A binder to this site on a DUF2750 domain-containing protein from Alteromonadaceae faced a mixed chemical problem. The surface combined aliphatic and aromatic side chains, which favor burial, with acids and backbone polar groups, which are costly to strip of water unless a partner replaces it. All structures and binding outcomes described here came from a model, and none was measured.

Target sequence: MATAIPTDVETLIENIRIEQFWWDGVQIKIPFHCVYACIPNPVADEWKLINGVKVPLIRVDKYLIPLWDPFHQNMSEMPKLAVVISHHKGNQFGLFAYPADHIDEHIMLSYDEWFETQSSFQ

Starting binder, an 89-residue minibinder: SRTLEEKAEILVDLAIESAGGIQKKRIEFYTNVFEKLAKANSPDSIELLELSLEIFKERLKKDPNSPVIKQFIDNIEYLLDKVESGAYN

Modelled complex:
């Protein structure tokens, strides 16, 4: 049955837009609605030692947030990009960042494809 | 396949999640999506827009001080007024 809804709107509804980033040879996939900002050449306001890992803190709007290596390695230098990720727990809003070398073109996955990807991780 | 109501639920969820923290660029992004529905001015597009508005209003009852939800409601009501006035005929 033909639909009169614009195709690009239909695609956005039927699929989830996934932003793709590369860090240290690994591709990281984040839903578009979770990406708060992408900051080129981030600058550390301060550094903290968290569980034995040296973590730079960067300022994003009114927030001072960790730039967190997903592999729990010490960062020897600041990355070319910080991908700022939002999360919500109830009514609480929070931000953190992953480092990235570059951003790839986004992809569209069906919700089934995305949930299967998520359910295979524990 | 999804009903229009199910599609509206997804679209509203995406809009609210993405615009969290009152992120103006994401409010603009989804307002443009709603505007595309208004400009298409087809029965299904307008029904989807109207269902989205109803769902935003229901979500506002659960979070009555949300500036994001209020902004989307205002934007969609403006678009529907333009549709009714014949602006997109």
């Amino acid at each position: 049955m033909a639909t009169a809804i614009p195709t690009d709107v239909e695609t956005l509804i039927e699929n989830i837009r996934i932003e793709q980033f590369w860090w240290d040879g690994v591709q990281i996939k984040i839903p578009f609605h979770c990406v708060y900002a992408c900051i080129p050449n981030p600058v550390a306001d301060e550094w903290k030692l968290i569980n034995g890992v040296k973590v730079p803190l960067i300022r994003v709007d009114k927030y001072l947030i960790p730039l967190w290596d997903p592999f729990h390695q010490n960062m020897s230098e600041m990355p070319k990009l910080a991908v700022v990720i939002s999360h919500h727990k109830g009514n609480q809003f929070g931000l953190f960042a992953y480092p990235a070398d570059h951003i790839d073109e986004h992809i569209m996955l069906s919700y089934d494809e995305w949930f299967e990807t998520q359910s295979s991780f524990q | 396949s999804r009903t229009l109501e199910e599609k509206a639920e997804i679209l509203v969820d995406l809009a609210i999640e993405s615009a969290g923290g009152i992120q103006k660029k994401r409010i603009e992004f989804y307002t443009n999506v709603f505007e595309k529905l208004a400009k298409a001015n087809s029965p299904d597009s307008i029904e989807l827009l109207e269902l989205s508005l109803e769902i935003f209003k229901e979500r506002l009852k659960k979070d009555p001080n949300s500036p994001v939800i209020k902004q989307f409601i205002d934007n969609i009501e403006y678009l529907l007024d333009k549709v009714e006035s014949g602006a997109y005929n």

A script chose the swaps and applied each set to the incumbent, the best design up to that point. Swapped positions always belong to the binder.

## Design 1

The Ser18Val and Arg26Phe swaps compromised predicted affinity, and the starting design remained the incumbent. Ser18 had rested on target His33, while Arg26, in helix 2, had lain against target Phe32 and hydrogen-bonded to the backbone of Phe32 and Val35. The variant could not be placed reliably. Neither new side chain can donate a hydrogen bond, a plausible liability at position 26.

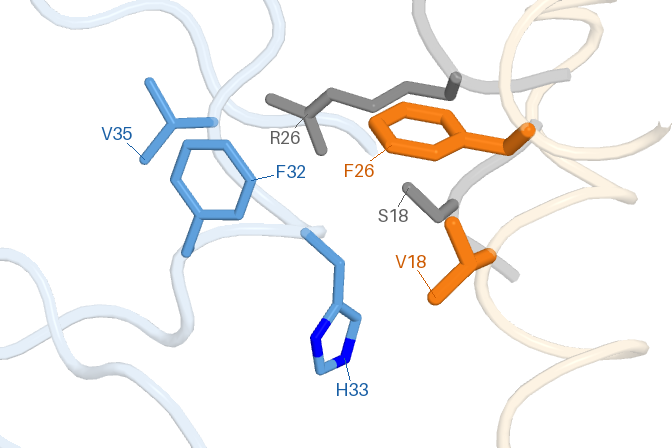
Arg26Phe and Ser18Val near target Phe32, His33 and Val35, with old side chains gray, new ones orange and target residues blue. Only one of the repeated predictions is pictured each time, with dashes for its possible hydrogen bonds; some don't hold up in repeat predictions, and the text doesn't count them.

## Design 2

Ile10Thr with Arg26Leu disfavored modelled binding and was dropped. Ile10, in helix 1, had covered target Ile13 and Tyr111. Threonine offered less nonpolar surface and leucine could not make the backbone bonds, but with no dependable binding geometry their effects could not be separated.

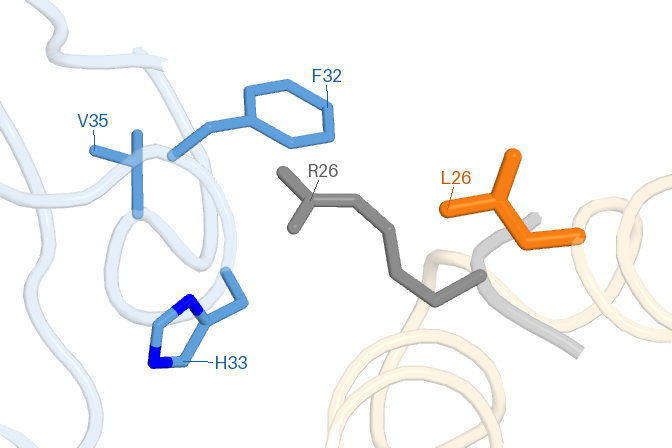
Arg26Leu beside target Phe32, His33 and Val35.

## Design 3

The Ile10Tyr/Ser45Tyr variant was predicted to bind far worse than the incumbent. Ser45, in helix 3, had hydrogen-bonded to the backbone of target Ala4. No convincing complex emerged, perhaps because a bulky ring crowded either this close approach or the contact with target Ile13.

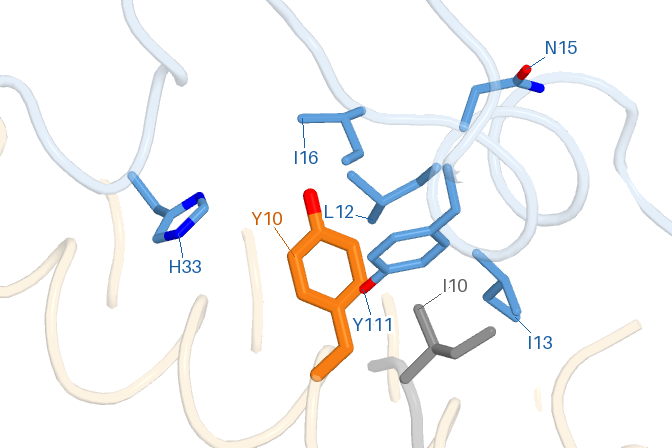
Ile10Tyr among target Leu12, Ile13, Asn15, Ile16, His33 and Tyr111.

## Design 4

Gln23Phe with Arg26Val underperformed the incumbent by a wide predicted margin. The loop residue Gln23 had touched target Tyr36 and hydrogen-bonded to its backbone. The variant's placement was uncertain; removing two polar side chains probably left neighboring target backbone groups without partners.

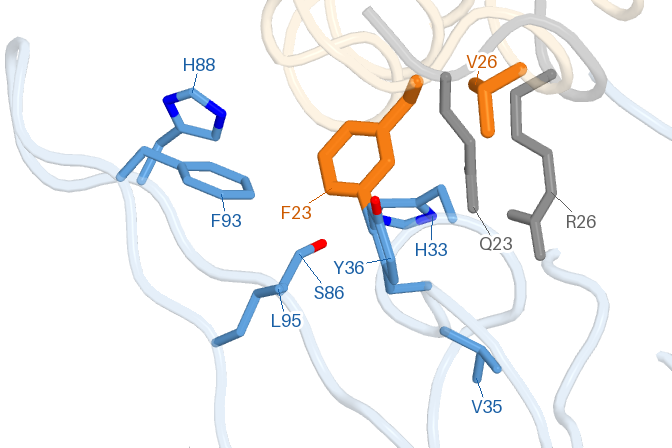
Gln23Phe and Arg26Val with target His33, Val35, Tyr36, Ser86, His88, Phe93 and Leu95.

## Design 5

The Leu14Val/Leu48Val variant was computed to bind about as well as the incumbent, which stayed. The valines preserved the leucines' contacts, position 14 with target His33 and position 48 with target Ile5, and binder Lys36 added packing against target Asp8. Both positions apparently tolerated a shorter aliphatic group.

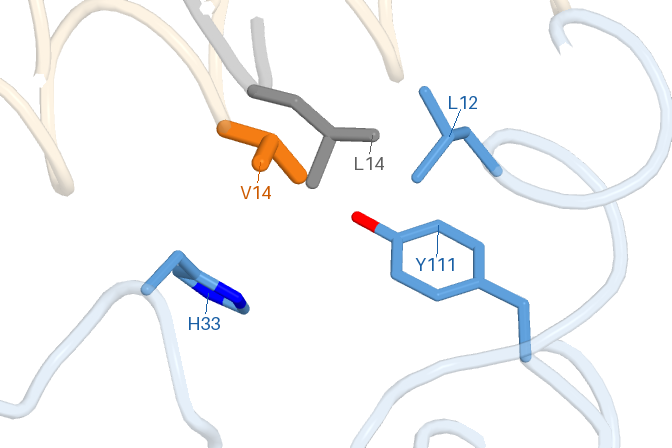
Leu14Val near target Leu12, His33 and Tyr111.

## Design 6

With Leu4Ile and Asp44Trp, predicted association was on par with the incumbent, and neither swap was kept. Position 4 only grazed target Ile5, before and after. Position 44, in helix 3, shifted from target Ile5 to Thr3. Binder Pro43 also reached Thr3 and binder Arg2 met target Tyr111, but binder Leu11 left target Ile13, so gains and losses may have cancelled.

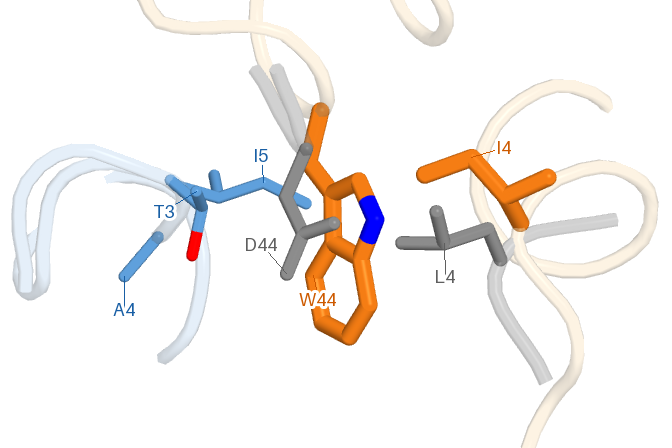
Asp44Trp and Leu4Ile beside target Thr3, Ala4 and Ile5.

## Design 7

Ala40Ser and Leu48Gln severely compromised predicted affinity and were discarded. Ala40 had sat against target Pro6, and Leu48 against target Ile5. No reliable complex was obtained. Both swaps presented polar groups to hydrocarbon, which may explain the contrast with the tolerated valine at position 48.

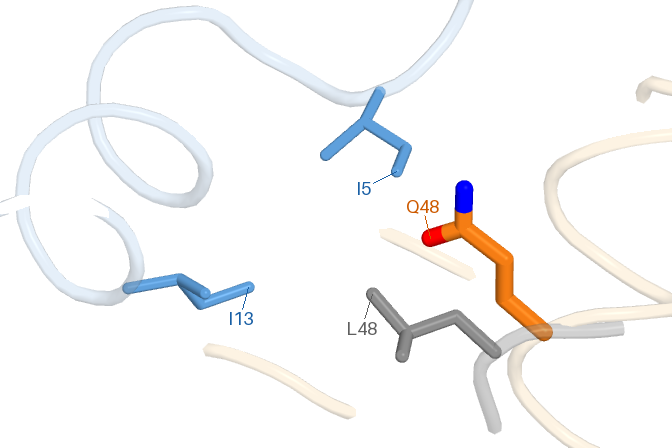
Leu48Gln, laid onto the earlier design's pose, with target Ile5 and Ile13.

## Design 8

Ile10Met with Leu11Phe strongly disfavored modelled binding, leaving the incumbent unchanged. Both original residues had contacted target Ile13, and the variant found no well-defined position. Since the replacements were also hydrophobic, shape probably mattered here as well as polarity.

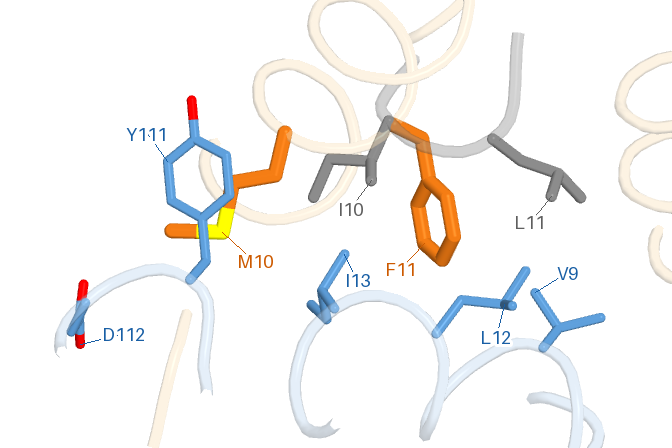
Leu11Phe and Ile10Met near target Val9, Leu12, Ile13, Tyr111 and Asp112.

## Design 9

The Arg2Lys/Asp44Ile variant was judged equivalent in predicted binding and was not adopted. Lysine maintained the salt bridge to target Glu14, suggesting that either cation served. Ile44 kept target Ile5 and added Ala4, and binder Lys36 packed against target Asp8, without evident benefit.

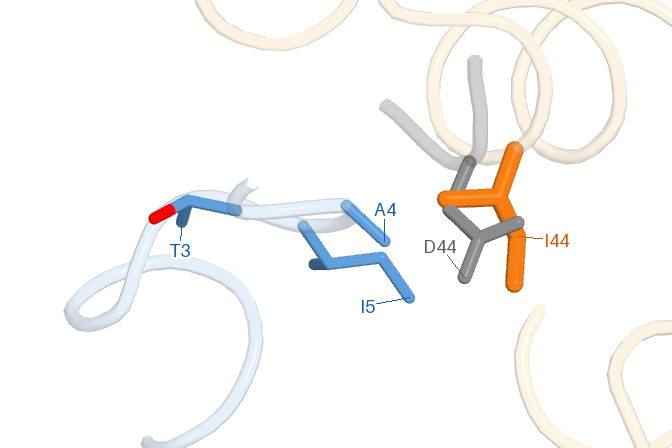
Asp44Ile beside target Thr3, Ala4 and Ile5.

## Design 10

Leu4Ala with Leu11Ala underperformed the incumbent in the model. Leu4 had been marginal to target Ile5, whereas Leu11 had packed against target Ile13. The truncated variant could not be positioned with confidence, possibly through lost nonpolar coverage or weaker support for helix 1.

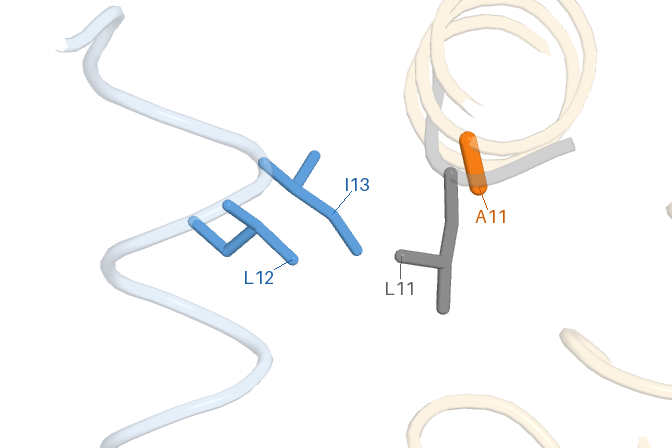
Leu11Ala near target Leu12 and Ile13.

## Design 11

The Gly20Gln/Arg26Lys variant was predicted to be a far better binder and became the incumbent. Gly20, in a loop, had only brushed target Tyr36, His88 and Phe93. Glutamine hydrogen-bonded to His88 and lay against both His88 and Phe93. Lys26 retained the Phe32 packing and both backbone bonds, as expected of another long, cationic donor, while binder Val33 lost target Leu12. The new glutamine contacts offered a likely explanation, although neither swap was tested alone.

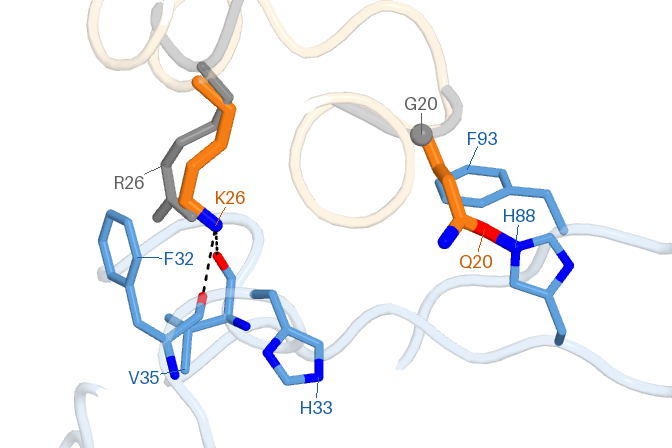
Arg26Lys and Gly20Gln with target Phe32, His33, Val35, His88 and Phe93.

## Design 12

With Ser18Gly and Glu54Gln, modelled association was level with the incumbent, so neither was retained. Glycine gave up most of the contact with target His33, position 54 had no persistent partner in either form, and binder Val33 regained target Leu12. The serine side chain appeared dispensable.

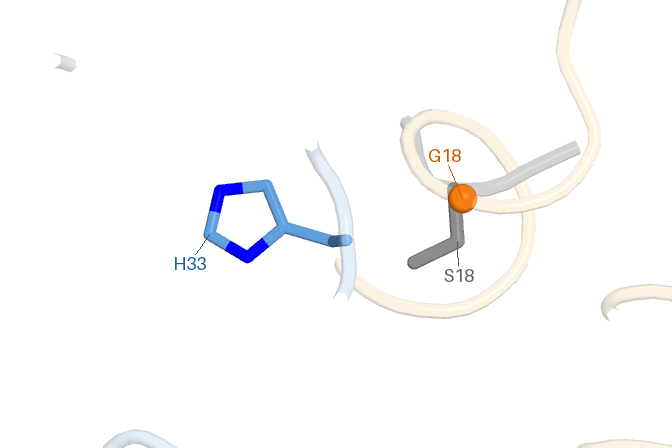
Ser18Gly beside target His33.

## Design 13

Leu4Met and Glu17His reduced predicted affinity and were set aside. Methionine made fuller contact with target Ile5, and histidine lay against target His33 as glutamate had. These contacts did not explain the decline.

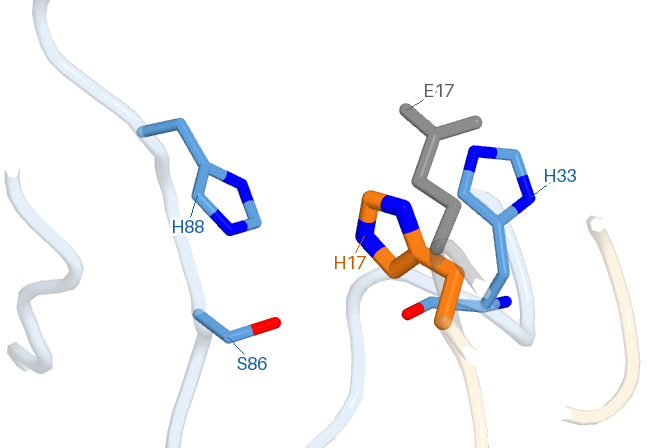
Glu17His near target His33, Ser86 and His88.

## Design 14

Ser18Gly with Gln23Asn favored modelled binding, and both were carried forward. Gly18 again made little contact with target His33, while Asn23 kept the packing and backbone hydrogen bond at target Tyr36. Because Ser18Gly had been neutral in Design 12, the shorter amide may have helped by making the same bond with less flexibility to lose, though the partner swaps differed.

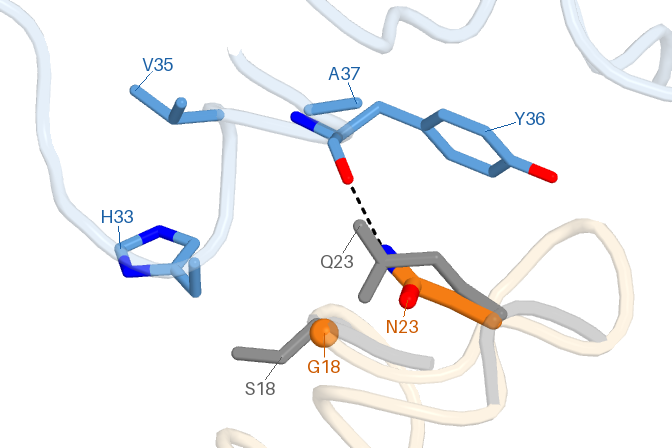
Gln23Asn and Ser18Gly with target His33, Val35, Tyr36 and Ala37.

## Design 15

The Gly21His/Tyr30Lys variant was judged far worse in predicted binding and was dropped. Gly21 had skirted target Tyr36, Tyr63 and Phe93, and Tyr30 had contacted target Phe32. No trustworthy complex resulted. Histidine may have crowded or distorted the loop, and lysine removed an aromatic partner for Phe32.

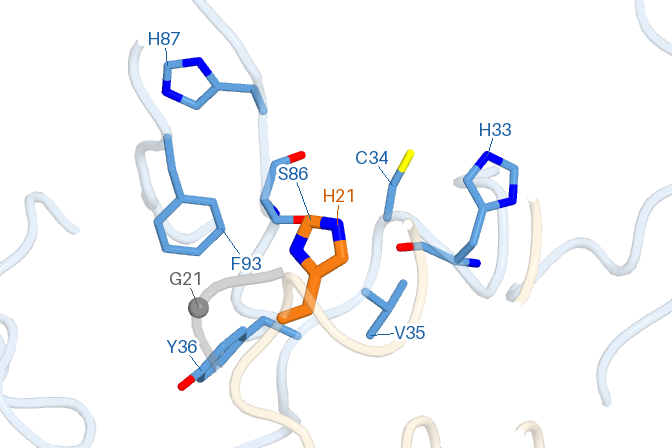
Gly21His, laid onto the earlier design's pose, with target His33, Cys34, Val35, Tyr36, Ser86, His87 and Phe93.

## Design 16

Glu17Arg with Val33Thr matched the incumbent in the model without replacing it. Arginine kept the packing against target His33 and added a hydrogen bond to it, while threonine, similar in shape to valine, stayed against target Val9. Any benefit from the bond may have been offset by desolvation or by the hydroxyl's nonpolar surroundings.

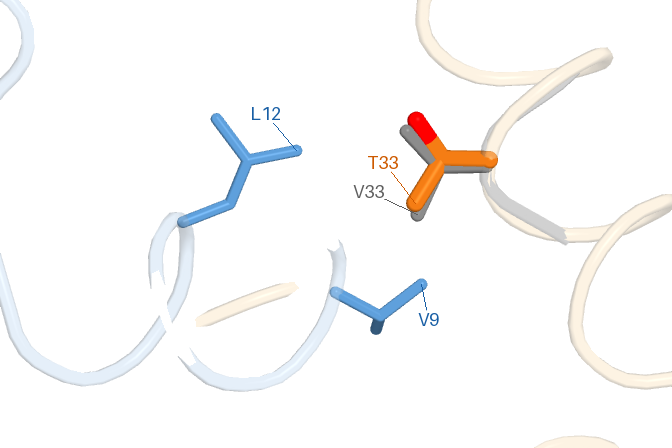
Val33Thr beside target Val9 and Leu12.

## Design 17

The Glu54Gln/Ala87Val variant was expected to bind about as well as the incumbent, which was retained. Neither position engaged the target consistently before or after, in keeping with that result. Binder Ser42 lost its packing against target Ala4 at no apparent cost.

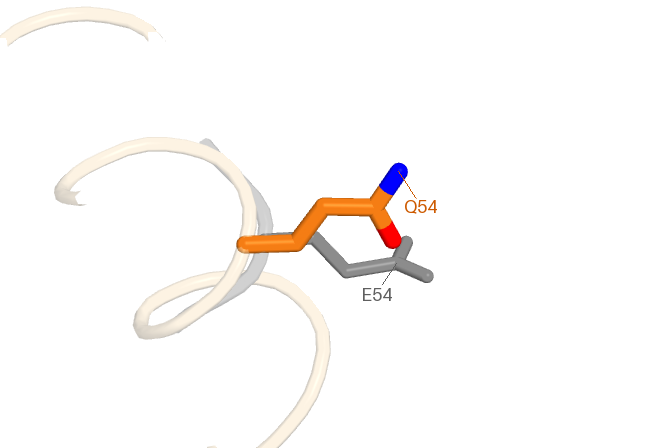
Glu54Gln, with no target residue close enough to be drawn.

## Design 18

With Phe29Trp and Asp44Tyr, predicted association was favored over the incumbent, and both swaps were kept. In helix 2, the larger indole preserved the contacts with target Leu12 and Phe32 and also reached target Arg17, a side chain suited to lying against aromatic faces. Position 44 moved from target Ile5 to Thr3, and binder Ser42 lost Ala4. Tryptophan at 44 had made the same move in a neutral design, which pointed toward Trp29 without isolating it.

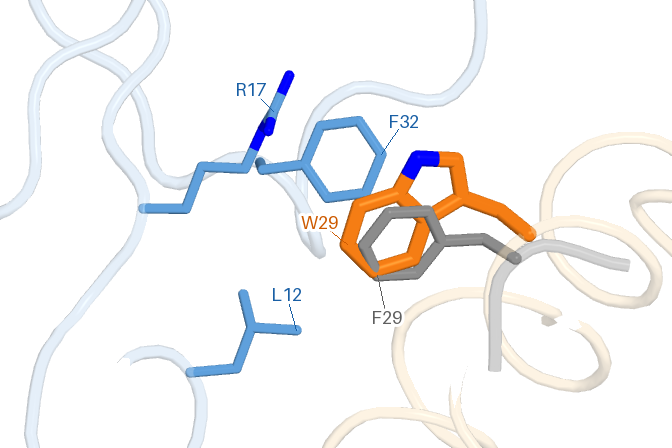
Phe29Trp with target Leu12, Arg17 and Phe32.

## Final design

The best design carried Ser18Gly, Gly20Gln, Gln23Asn, Arg26Lys, Phe29Trp and Asp44Tyr. Its interface was modelled with confidence, and it was predicted to bind far better than the start.

Final sequence: SRTLEEKAEILVDLAIEGAQGINKKKIEWYTNVFEKLAKANSPYSIELLELSLEIFKERLKKDPNSPVIKQFIDNIEYLLDKVESGAYN

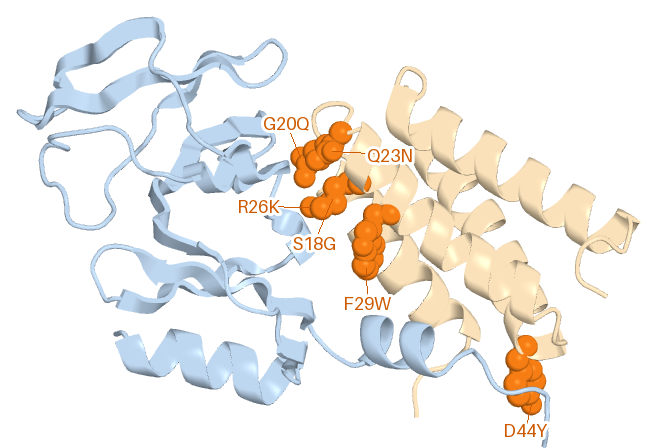
The final complex, with the target pale blue, the binder pale orange and side chains that differ from the start as orange spheres.

## What the target favored

The predictions favored polar side chains at three binder positions: glutamine at 20 for target His88 and Phe93, a short amide at 23 for the Tyr36 backbone, and lysine or arginine at 26 for the Phe32 and Val35 backbone. Aromatics at binder 29 and 30 covered target Phe32, with tryptophan also spanning Leu12 and Arg17.

Along the target's N-terminal loop and helix, the favored designs placed aliphatic groups at binder 10 and 11 against Ile13, at 33 and 37 against Val9, at 40 against Pro6 and at 48 against Ile5. Cations at binder 2, 7 and 36 paired with target Glu14, Glu10 and Asp8, respectively. Position 44 accepted varied side chains.

Subject to the caveat that swaps came in pairs, the predictions argued against nonpolar residues at 23 or 26, reshaping 10 and 11, polar groups at 40 and 48, bulk at 21 or 45, and lysine at 30.